# Designing a minibinder against a DUF655 domain-containing protein

The target is a DUF655 domain-containing protein from Thermoproteota, and the sequence used here may represent a single domain of it. The binding site consists mostly of loops, together with a short strand and the C-terminal end of the chain. The binder is a 70-residue miniprotein that presents two helices joined by a loop. Nothing described here has been made or assayed: all structures and binding effects are computed.

Target sequence: MRPRPRRHFIPDEFAVILDYMPMGNPYDKHSQHRISPIAQGIGTKFFTLVEIVPMKNSTLVIGERIPLSFSPREPGHRVFDRLLYEDLTTIARENLEKTVRRIVEEKERVFVEFFNVAEAINIRMHSLELIPGIGKKTLAMILEERKKKKFDSFDDIRKRLKINDPAKLFVDRIILELQRTEKYYLFVEPYPPSPEYRFLNYLELLYSRTGYNEPW

Starting binder sequence: DDIFDRARRLLNRLARRRRRFLFNQMWRAGENNDPARVAELQQELRAAHRRFSRLFRQLDELERRDAESQ

Predicted complex (target, then binder):
């Protein structure tokens, strides 16, 4: 039996707190976190689910955006480990959708650019079709419309494609990918890695193309 | 580079500087077992975050109004 890969690379610099347990998480896989303060969060850039050890004598608030530390010798709230979706507490799961939606809405430029640059995966499937609610008919409309003029906002997508809530499309796809049940991954890196899964890593491309800088 | 992008970069530098300063003070207070001081600094950190978030939103609104006037 091979040991699972440990956390080596977590690309997120910030997270939003999904749950904070000042008395510990009694169901935590790590015994030291069953009786001491611990939090669960989601990375704001790449949606990495993380377990966070709060700074000594501090408190965390659900919904708070915090910078992450990766060293016990640095000031800050320290990432202890990656989490799987099934590791999330009931409270963290209840906060997940609205937190992902907030992140997506704050990054409108980034997510809108996906409609402009997304490519076919193979002769049978296009990356846009991985988004729930986008089938062959809608795909054809997107490809035709983006040739005329690039999409520049969620409102632009809504009006030109008659899509009532474009942000929701991305929210639903991200949450689906967090559950690690897909073959192809647009935004969320499947962890642990497996040859069964293919990570397309669109977020890195989109941040580069839009020049996105994380605000505070 | 347009003026709004330059303003965002400046605002981000100021925000990061303020955050780093407050986190360093919180770290020292925590290591000195001074939870009252940590709580004070944490309140300051949260107030600073709200202020900078408001400033970023105001900058985005100004950019939107400028684009609409064209």
């Amino acid at each position: 039996m091979r040991p699972r890969p440990r956390r080596h690379f977590i690309p997120d610099e910030f997270a939003v707190i999904l749950d904070y347990m000042p008395m510990g998480n009694p169901y935590d896989k790590h015994s030291q976190h069953r009786i001491s303060p611990i939090a669960q969060g989601i990375g704001t850039k790449f949606f990495t689910l993380v377990e966070i050890v709060p700074m000594k004598n501090s408190t965390l608030v659900i919904g708070e955006r915090i910078p992450l530390s990766f060293s016990p010798r640095e000031p800050g709230h320290r990432v202890f480990d990656r989490l799987l979706y099934e590791d999330l507490t009931t409270i963290a799961r209840e906060n997940l959708e609205k937190t992902v939606r907030r992140i997506v809405e704050e990054k409108e430029r980034v997510f809108v650019e996906f409609f402009n640059v997304a490519e076919a995966i193979n002769i049978r499937m296009h990356s846009l079709e991985l988004i729930p609610g986008i089938g062959k008919k809608t795909l054809a409309m997107i490809l035709e419309e983006r040739k005329k003029k690039k999409f520049d906002s969620f409102d632009d997508i809504r009006k030109r494609l008659k899509i009532n809530d474009p942000a929701k499309l991305f929210v639903d796809r991200i949450i689906l990918e967090l559950q690690r049940t897909e073959k192809y991954y647009l935004f969320v890196e499947p962890y642990p890695p497996s040859p069964e899964y293919r990570f397309l890593n669109y977020l890195e491309l989109l941040y580069s193309r839009t020049g996105y800088n994380e605000p505070w | 580079d347009d003026i709004f992008d330059r303003a965002r970069r400046l605002l981000n530098r100021l925000a990061r500087r303020r955050r780093r300063f407050l986190f360093n003070q919180m770290w020292r207070a925590g290591e000195n077992n001074d939870p009252a001081r940590v709580a004070e600094l944490q309140q300051e950190l949260r107030a600073a975050h709200r202020r900078f978030s408001r400033l970023f939103r105001q900058l985005d609104e100004l950019e939107r109004r400028d684009a609409e006037s064209q």

In the starting model, binder helix 1 lies against target Met55, Pro67 and the loop from Glu74 to His77. The binder's connecting loop and the beginning of helix 2 meet the target from Lys56 to Thr59, and both helices touch target Trp216. Each design below is made from the template, meaning the best design so far, and is compared with it.

## The connecting loop and helix 1

Taken on its own, p.Asn33Trp appears to disfavor predicted binding strongly. In the template, Asn33 sits in the binder's connecting loop and hydrogen-bonds to target Lys56. With tryptophan there, the binder cannot be placed on the target with any confidence, so no new contacts can be described. A large indole ring may be hard to accommodate where a small polar side chain meets the target. The template keeps Asn33.

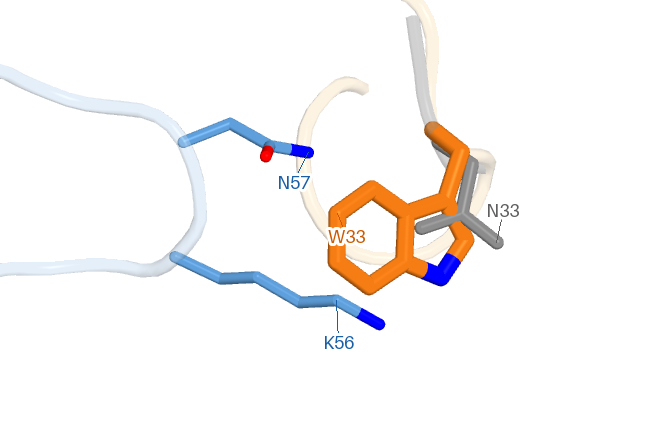
Replacement p.Asn33Trp, laid onto the earlier design's pose near target Lys56 and Asn57, with the old side chain in gray, the new one in orange and target residues in blue. The close-ups each come from a single predicted structure, whose polar contacts are dashed; the description keeps to bonds found in a majority of the models.

Due to p.Phe23Tyr, the predicted interaction is reinforced. Phe23, on binder helix 1, rests against target Met55, Pro67 and His77. Tyrosine preserves these contacts and also reaches target Gly76. The added hydroxyl probably extends the ring's coverage of this loop while leaving its nonpolar packing intact, although no new hydrogen bond is seen. This design becomes the template.

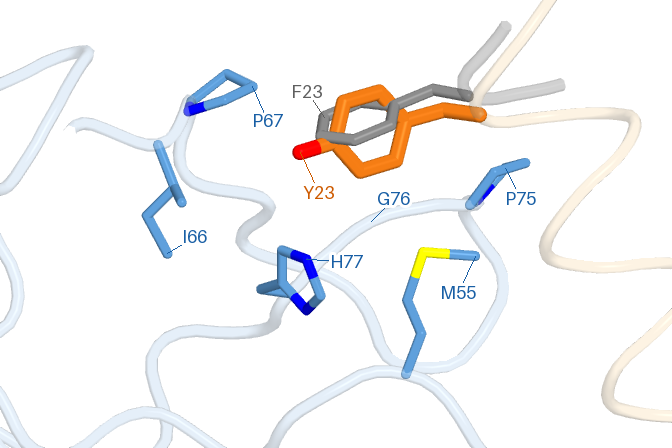
Replacement p.Phe23Tyr with target Met55, Ile66, Pro67, Pro75, Gly76 and His77.

The p.Trp27Tyr variant, set against the template, is predicted to bind the target about equally well. One turn further along helix 1, Trp27 lies against target Met55 and Pro75, whereas the smaller tyrosine retains only Pro75. Elsewhere, binder Ala48 gains contact with target Trp216, and binder His49 hydrogen-bonds to that residue's backbone. Either a single ring suffices here or these gains offset the loss. Trp27 stays.

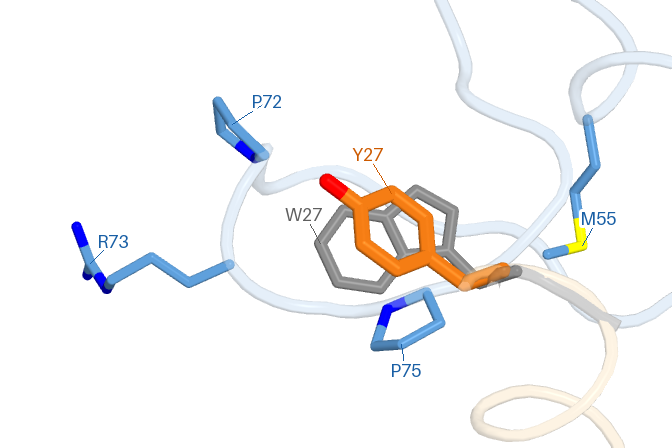
Replacement p.Trp27Tyr with target Met55, Pro72, Arg73 and Pro75.

## The polar face of helix 2

Considered alone, p.Gln42Asn appears to disfavor binding in the model. Gln42, on binder helix 2, leans on target Ser58 and hydrogen-bonds to the backbone of target Thr59. Asparagine has the same amide on a chain one methylene shorter, and it makes no lasting contact with the target. The likely problem is reach, and a new contact between binder Ala48 and target Trp216 does not compensate. The replacement is discarded.

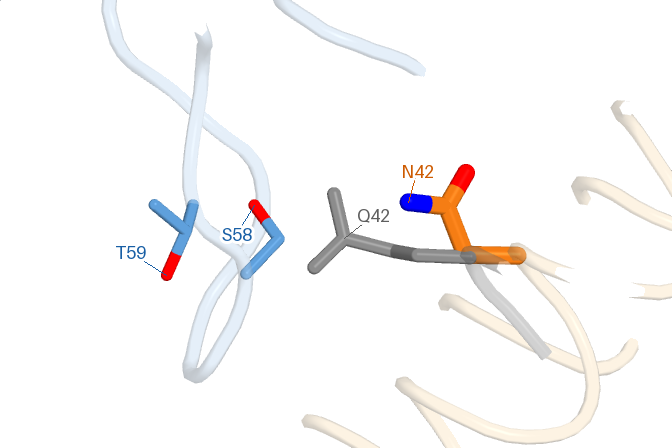
Replacement p.Gln42Asn with target Ser58 and Thr59.

With p.Gln42His, the predicted interaction is essentially undisturbed. Histidine gives up the glutamine's contacts with target Ser58 and Thr59 and instead hydrogen-bonds to target Glu64. Binder Arg46 loses its salt bridge to that glutamate and binder Tyr23 leaves target Gly76, while binder Asn33 gains a hydrogen bond to target Asn57. The exchange seems roughly even, suggesting that position 42 can use different polar groups provided they reach a partner. The template retains Gln42.

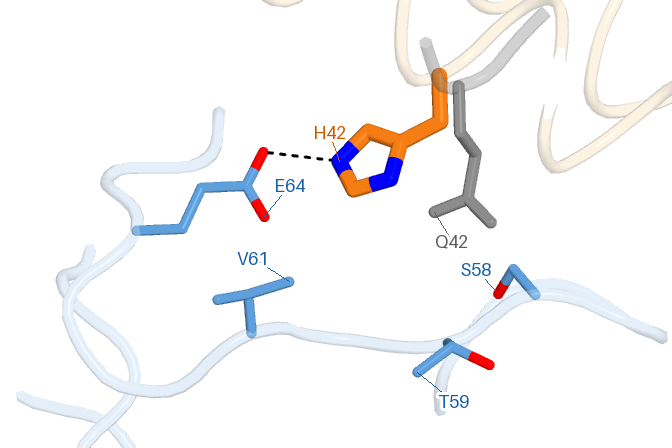
Replacement p.Gln42His with target Ser58, Thr59, Val61 and Glu64.

Set against the template, the p.Arg46Gln variant is a weaker predicted binder. Arg46, the next residue on this face of helix 2, hydrogen-bonds to the backbone of target Thr59 and forms a salt bridge with target Glu64. A long side chain ending in a charged guanidinium can serve both partners at once, but the shorter, neutral glutamine only grazes target Val61 and Glu64. Binder Gln42 also slips off target Ser58, although binder Asn33 gains a hydrogen bond to target Asn57. Arg46 is kept.

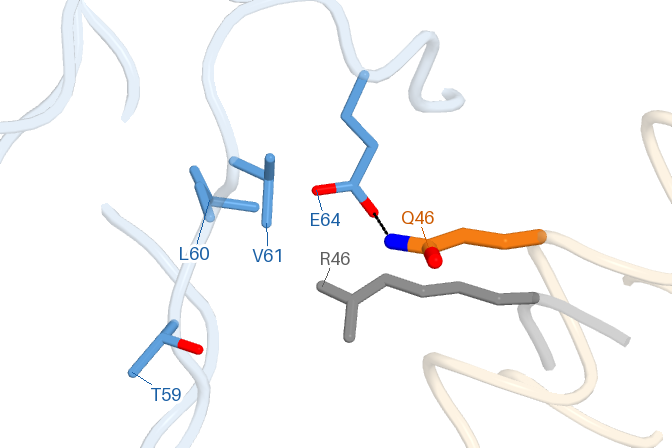
Replacement p.Arg46Gln with target Thr59, Leu60, Val61 and Glu64.

## Positions along both helices

In isolation, p.Phe56Val appears to be binding-neutral in the prediction. Binder Phe56, far along helix 2, only brushes target Trp216 in this template, and valine has no persistent target contact. The ring presumably contributes too little in this setting for its removal to matter. The template is unchanged.

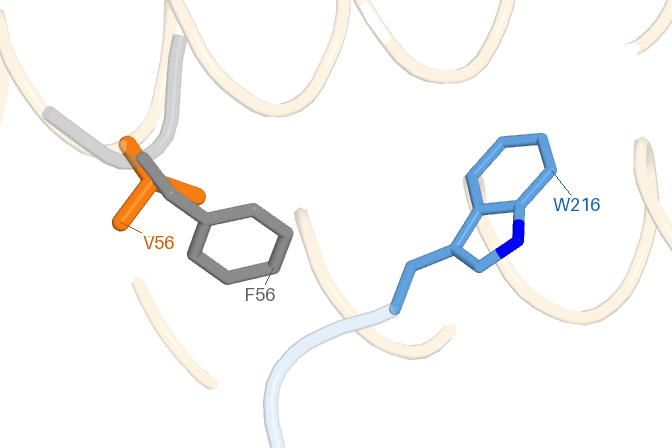
Replacement p.Phe56Val with target Trp216.

After p.Asn24Tyr, the modelled interaction remains about as strong as before. Asn24, on binder helix 1, makes only glancing contact with target Pro75, whereas tyrosine settles against it, as aromatic rings often do with proline. Binder Ala48 also gains contact with target Trp216, but binder Trp27 loses target Met55. Packing may simply have been redistributed, and the replacement is not adopted.

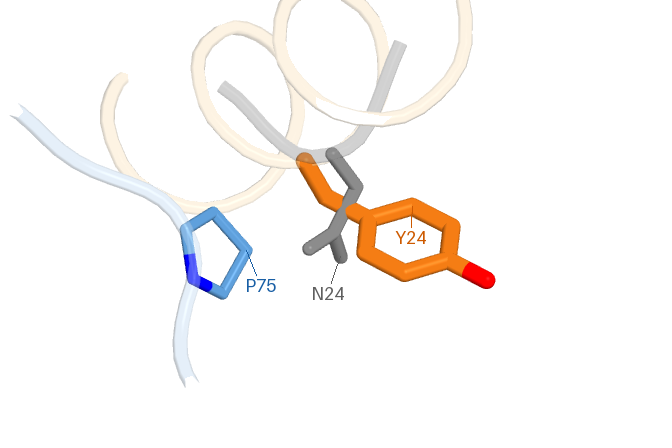
Replacement p.Asn24Tyr with target Pro75.

The p.Arg19Asp variant is expected to bind about as well as the template. Arg19, on binder helix 1, lies against target Phe14, Pro67 and Trp216 and hydrogen-bonds to the Trp216 backbone. The short, acidic aspartate scarcely reaches Pro67 and Trp216, and binder Gly30 loses its backbone hydrogen bond to target Asn57. However, binder Asn12 and Arg16 now meet target Pro215 and Trp216, respectively, and binder Gln42 adds a hydrogen bond to target Thr59. These gains may explain why even a charge reversal is tolerated. The template keeps Arg19.

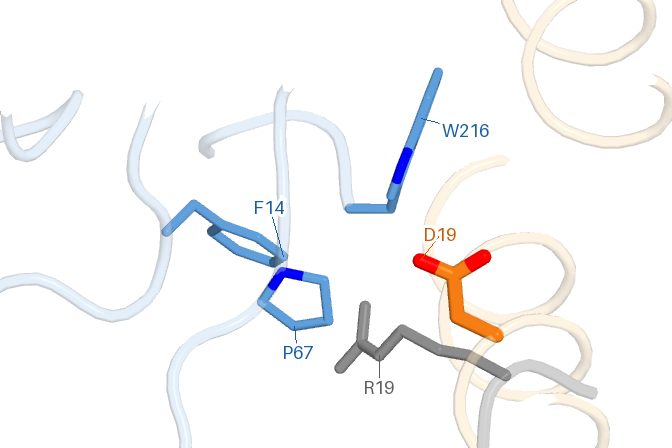
Replacement p.Arg19Asp with target Phe14, Pro67 and Trp216.

Taken on its own, p.Arg46Asn appears to weaken predicted binding sharply. Asparagine holds no steady contact with the target, so the arginine's links to target Thr59 and Glu64 disappear. Binder Gln42 also loses both target Ser58 and its bond to the Thr59 backbone, with only a new contact between binder Asn24 and target Pro75 in return. Arg46 therefore seems to help hold its neighbor in place, and it remains in the template.

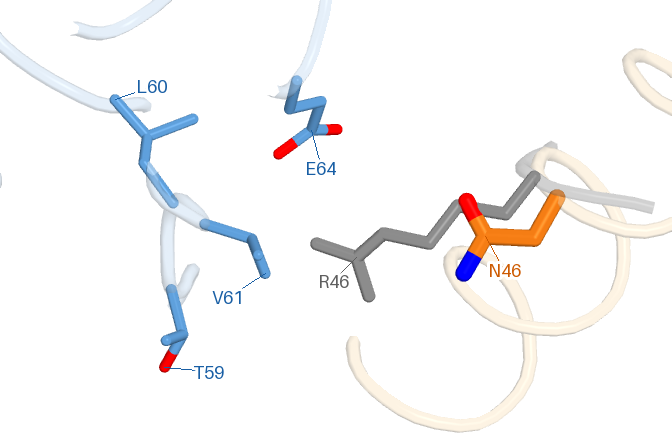
Replacement p.Arg46Asn with target Thr59, Leu60, Val61 and Glu64.

Due to p.Arg46Leu, the predicted interaction is severely undermined. Leucine suits a helix well, but it can form neither the hydrogen bond to target Thr59 nor the salt bridge to target Glu64, and it finds no stable packing instead. Binder Gln42 again leaves target Ser58. New hydrogen bonds from binder Arg16 to the target Glu214 backbone and from binder Asn33 to target Asn57 do not rescue the design. Helix preference and nonpolar bulk are apparently no substitute for the arginine's polar contacts, and the replacement is dropped.

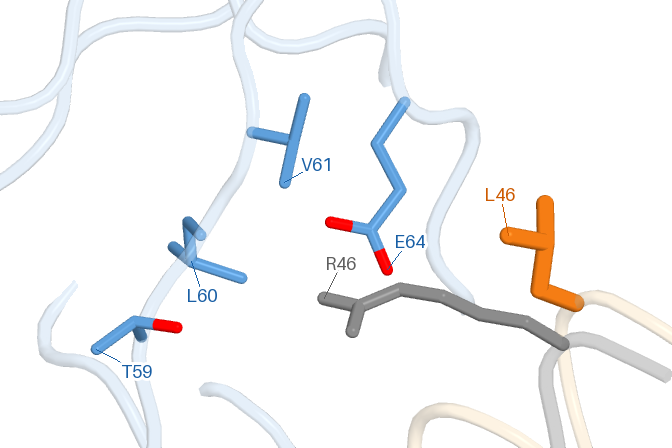
Replacement p.Arg46Leu with target Thr59, Leu60, Val61 and Glu64.

Compared with the template, the p.Arg19Pro variant is a roughly equivalent binder by prediction. Of the arginine's contacts, proline keeps only the packing against target Trp216. Binder Arg16 and Arg20 move onto that tryptophan as binder Ala15 and Phe52 leave it, and binder Arg8 approaches the like-charged target Arg109. Proline usually strains a helix, and the contacts do not fully explain its tolerance here. Arg19 is retained, though it seems dispensable.

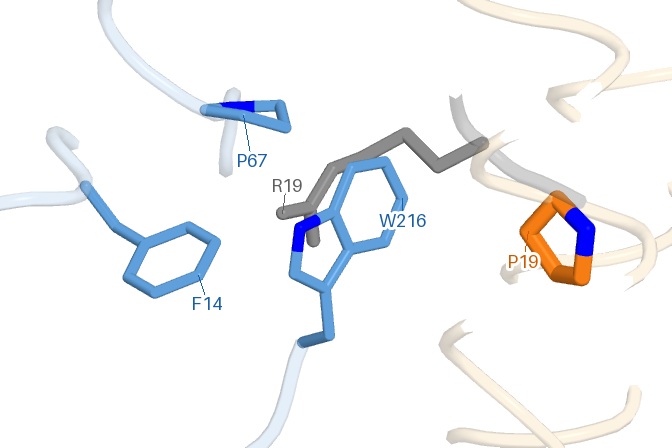
Replacement p.Arg19Pro with target Phe14, Pro67 and Trp216.

## Around the target's C terminus

By itself, p.Ser53Trp appears to favor binding in the model. Ser53, on binder helix 2, is barely within reach of target Trp216. Tryptophan spreads across target Arg65, Glu106 and Pro215, and binder Phe56 comes to rest on Pro215 as well. A broad indole can pack against both a proline ring and the long side chains of charged residues, so it probably covers surface that serine leaves unused. This design is the new template.

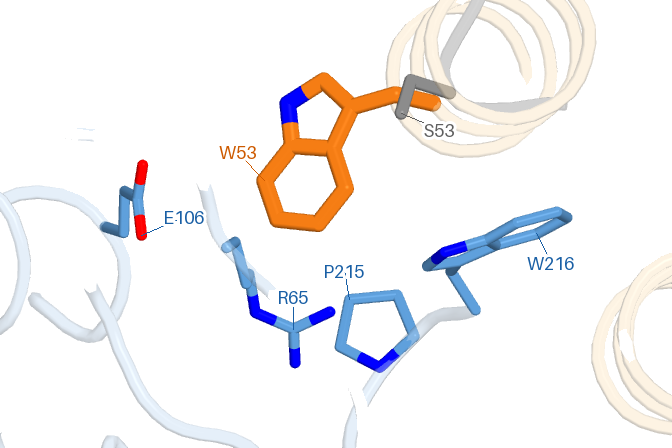
Replacement p.Ser53Trp with target Arg65, Glu106, Pro215 and Trp216.

With p.Arg16Lys, p.Arg19Trp and p.Asn33Asp together, the predicted interaction is reinforced. On binder helix 1, Lys16 lies against target Trp216, where Arg16 has no steady contact. Trp19 gives up the arginine's contact with target Phe14 but preserves the packing on Pro67 and Trp216 and the hydrogen bond to the Trp216 backbone. In the binder loop, Asp33 turns the hydrogen bond with target Lys56 into a salt bridge.

Binder Asn12 also gains a hydrogen bond to the target Trp216 backbone and binder Gln42 gains one to target Thr59, while binder Leu45, His49 and Phe52 no longer pack against Trp216. The hold on this tryptophan thus shifts toward helix 1. No single replacement can be credited with the improvement, and all three enter the template.

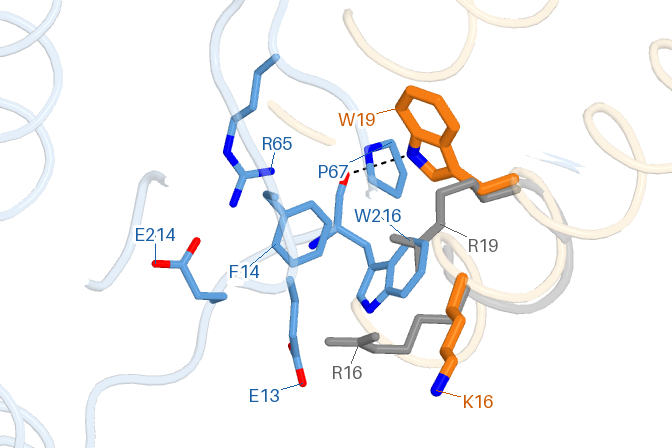
Replacements p.Arg19Trp and p.Arg16Lys with target Glu13, Phe14, Arg65, Pro67, Glu214 and Trp216.

The p.His49Ser variant, set against this template, is expected to be an equivalent binder. His49, on binder helix 2, now only skims target Arg65 and Trp216, and serine makes no lasting contact. As at binder position 56, trimming a marginal side chain seems to cost little. His49 stays.

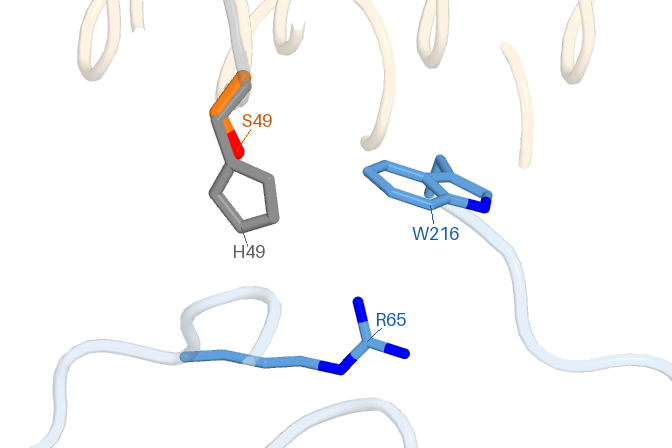
Replacement p.His49Ser with target Arg65 and Trp216.

## The loop and its flanking helices

Taken alone, p.Asp33Ser appears to be neutral for predicted binding. The binder loop loses its salt bridge with target Lys56, and serine only lightly touches Lys56 and Asn57. This suggests that the charge pair adds little, perhaps because water competes for both partners, and that a small polar residue is enough. The template keeps Asp33.

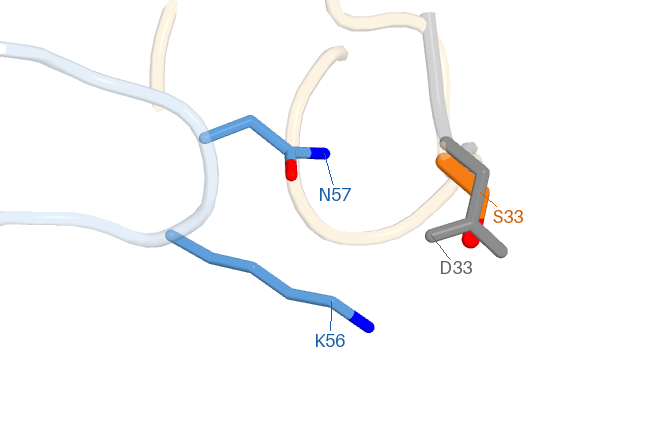
Replacement p.Asp33Ser with target Lys56 and Asn57.

Due to p.Asp33Tyr, the modelled interaction is greatly undermined. Like serine, tyrosine forfeits the salt bridge and just grazes target Lys56 and Asn57, but here the effects spread. Binder Lys16 leaves target Trp216, binder Trp19 loses its bond to the Trp216 backbone, and binder Gln42 loses a hydrogen bond to target Thr59. Binder Trp53 gains contact with Trp216, while binder Arg8 nears the like-charged target Arg109. Since serine is tolerated and both tyrosine and tryptophan fare badly, aromatic bulk is the likely cause, possibly by shifting the whole binder. The replacement is not kept.

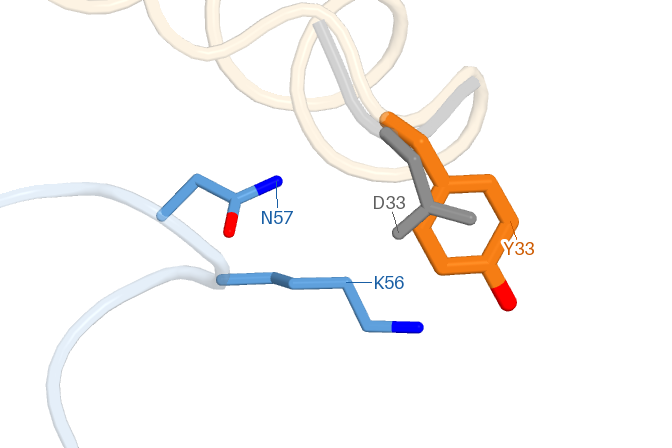
Replacement p.Asp33Tyr with target Lys56 and Asn57.

The variant combining p.Trp19Ile, p.Pro35Asn and p.Arg46Lys is predicted to be a much weaker binder than the template. Binder Ile19 still meets target Trp216 but loses Pro67 and the backbone hydrogen bond. Asn35, at the start of helix 2, keeps the proline's contact with target Asn57 and adds a hydrogen bond to it. Binder Lys46, although positive, maintains neither of the arginine's links to target Thr59 and Glu64.

Elsewhere, binder Tyr23, Trp27 and Gln42 lose contacts with target Gly76, Glu74 and Thr59, respectively, while binder Asp33 bonds to target Asn57 and binder His49 engages target Trp216. The earlier designs make the loss of Arg46 a plausible cause, but the three effects cannot be separated. None of these replacements is carried forward.

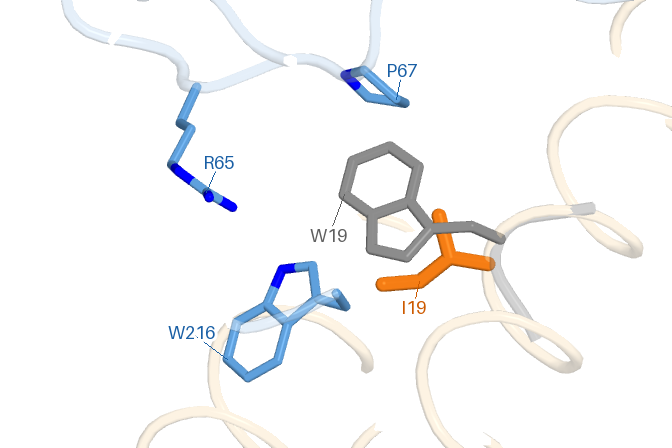
Replacement p.Trp19Ile with target Arg65, Pro67 and Trp216.

## What the target asks of a binder

The best design overall carries p.Arg16Lys, p.Arg19Trp, p.Phe23Tyr, p.Asn33Asp and p.Ser53Trp. Its interface is modelled with confidence, and its predicted binding is far better than that of the starting design.

Final binder sequence: DDIFDRARRLLNRLAKRRWRFLYNQMWRAGENDDPARVAELQQELRAAHRRFWRLFRQLDELERRDAESQ

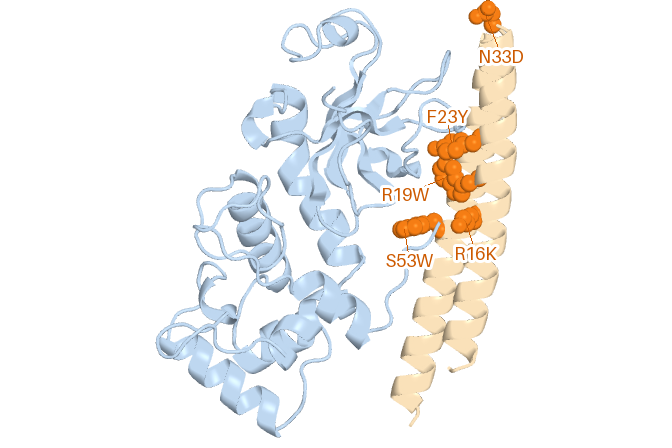
The whole final complex, with the target in pale blue, the binder in pale orange and the side chains that differ from the start as orange spheres.

The predictions favor a polar anchor on helix 2 with aromatic packing on both helices. The anchor is arginine at binder position 46, which spans the target Thr59 backbone and Glu64. Beside it, position 42 needs a polar side chain able to reach the target, such as glutamine or histidine. Tyrosine at binder position 23 is favored against target Met55, Pro67, Gly76 and His77, and tryptophan at position 53 against target Arg65 and Pro215. Either tryptophan or tyrosine serves at binder position 27, against target Pro75.

Binder Asn12, Ala15, Lys16 and Trp19 surround target Trp216 in the final model, although the last two are supported only as part of a combined change. Binder positions 19, 24, 49 and 56 tolerate the single replacements tried. In the binder loop, position 33 is best kept small and polar, with asparagine, aspartate or serine facing target Lys56. The predictions argue against a large aromatic residue there, against shortening Gln42 to asparagine, and against exchanging Arg46 for a shorter or nonpolar side chain.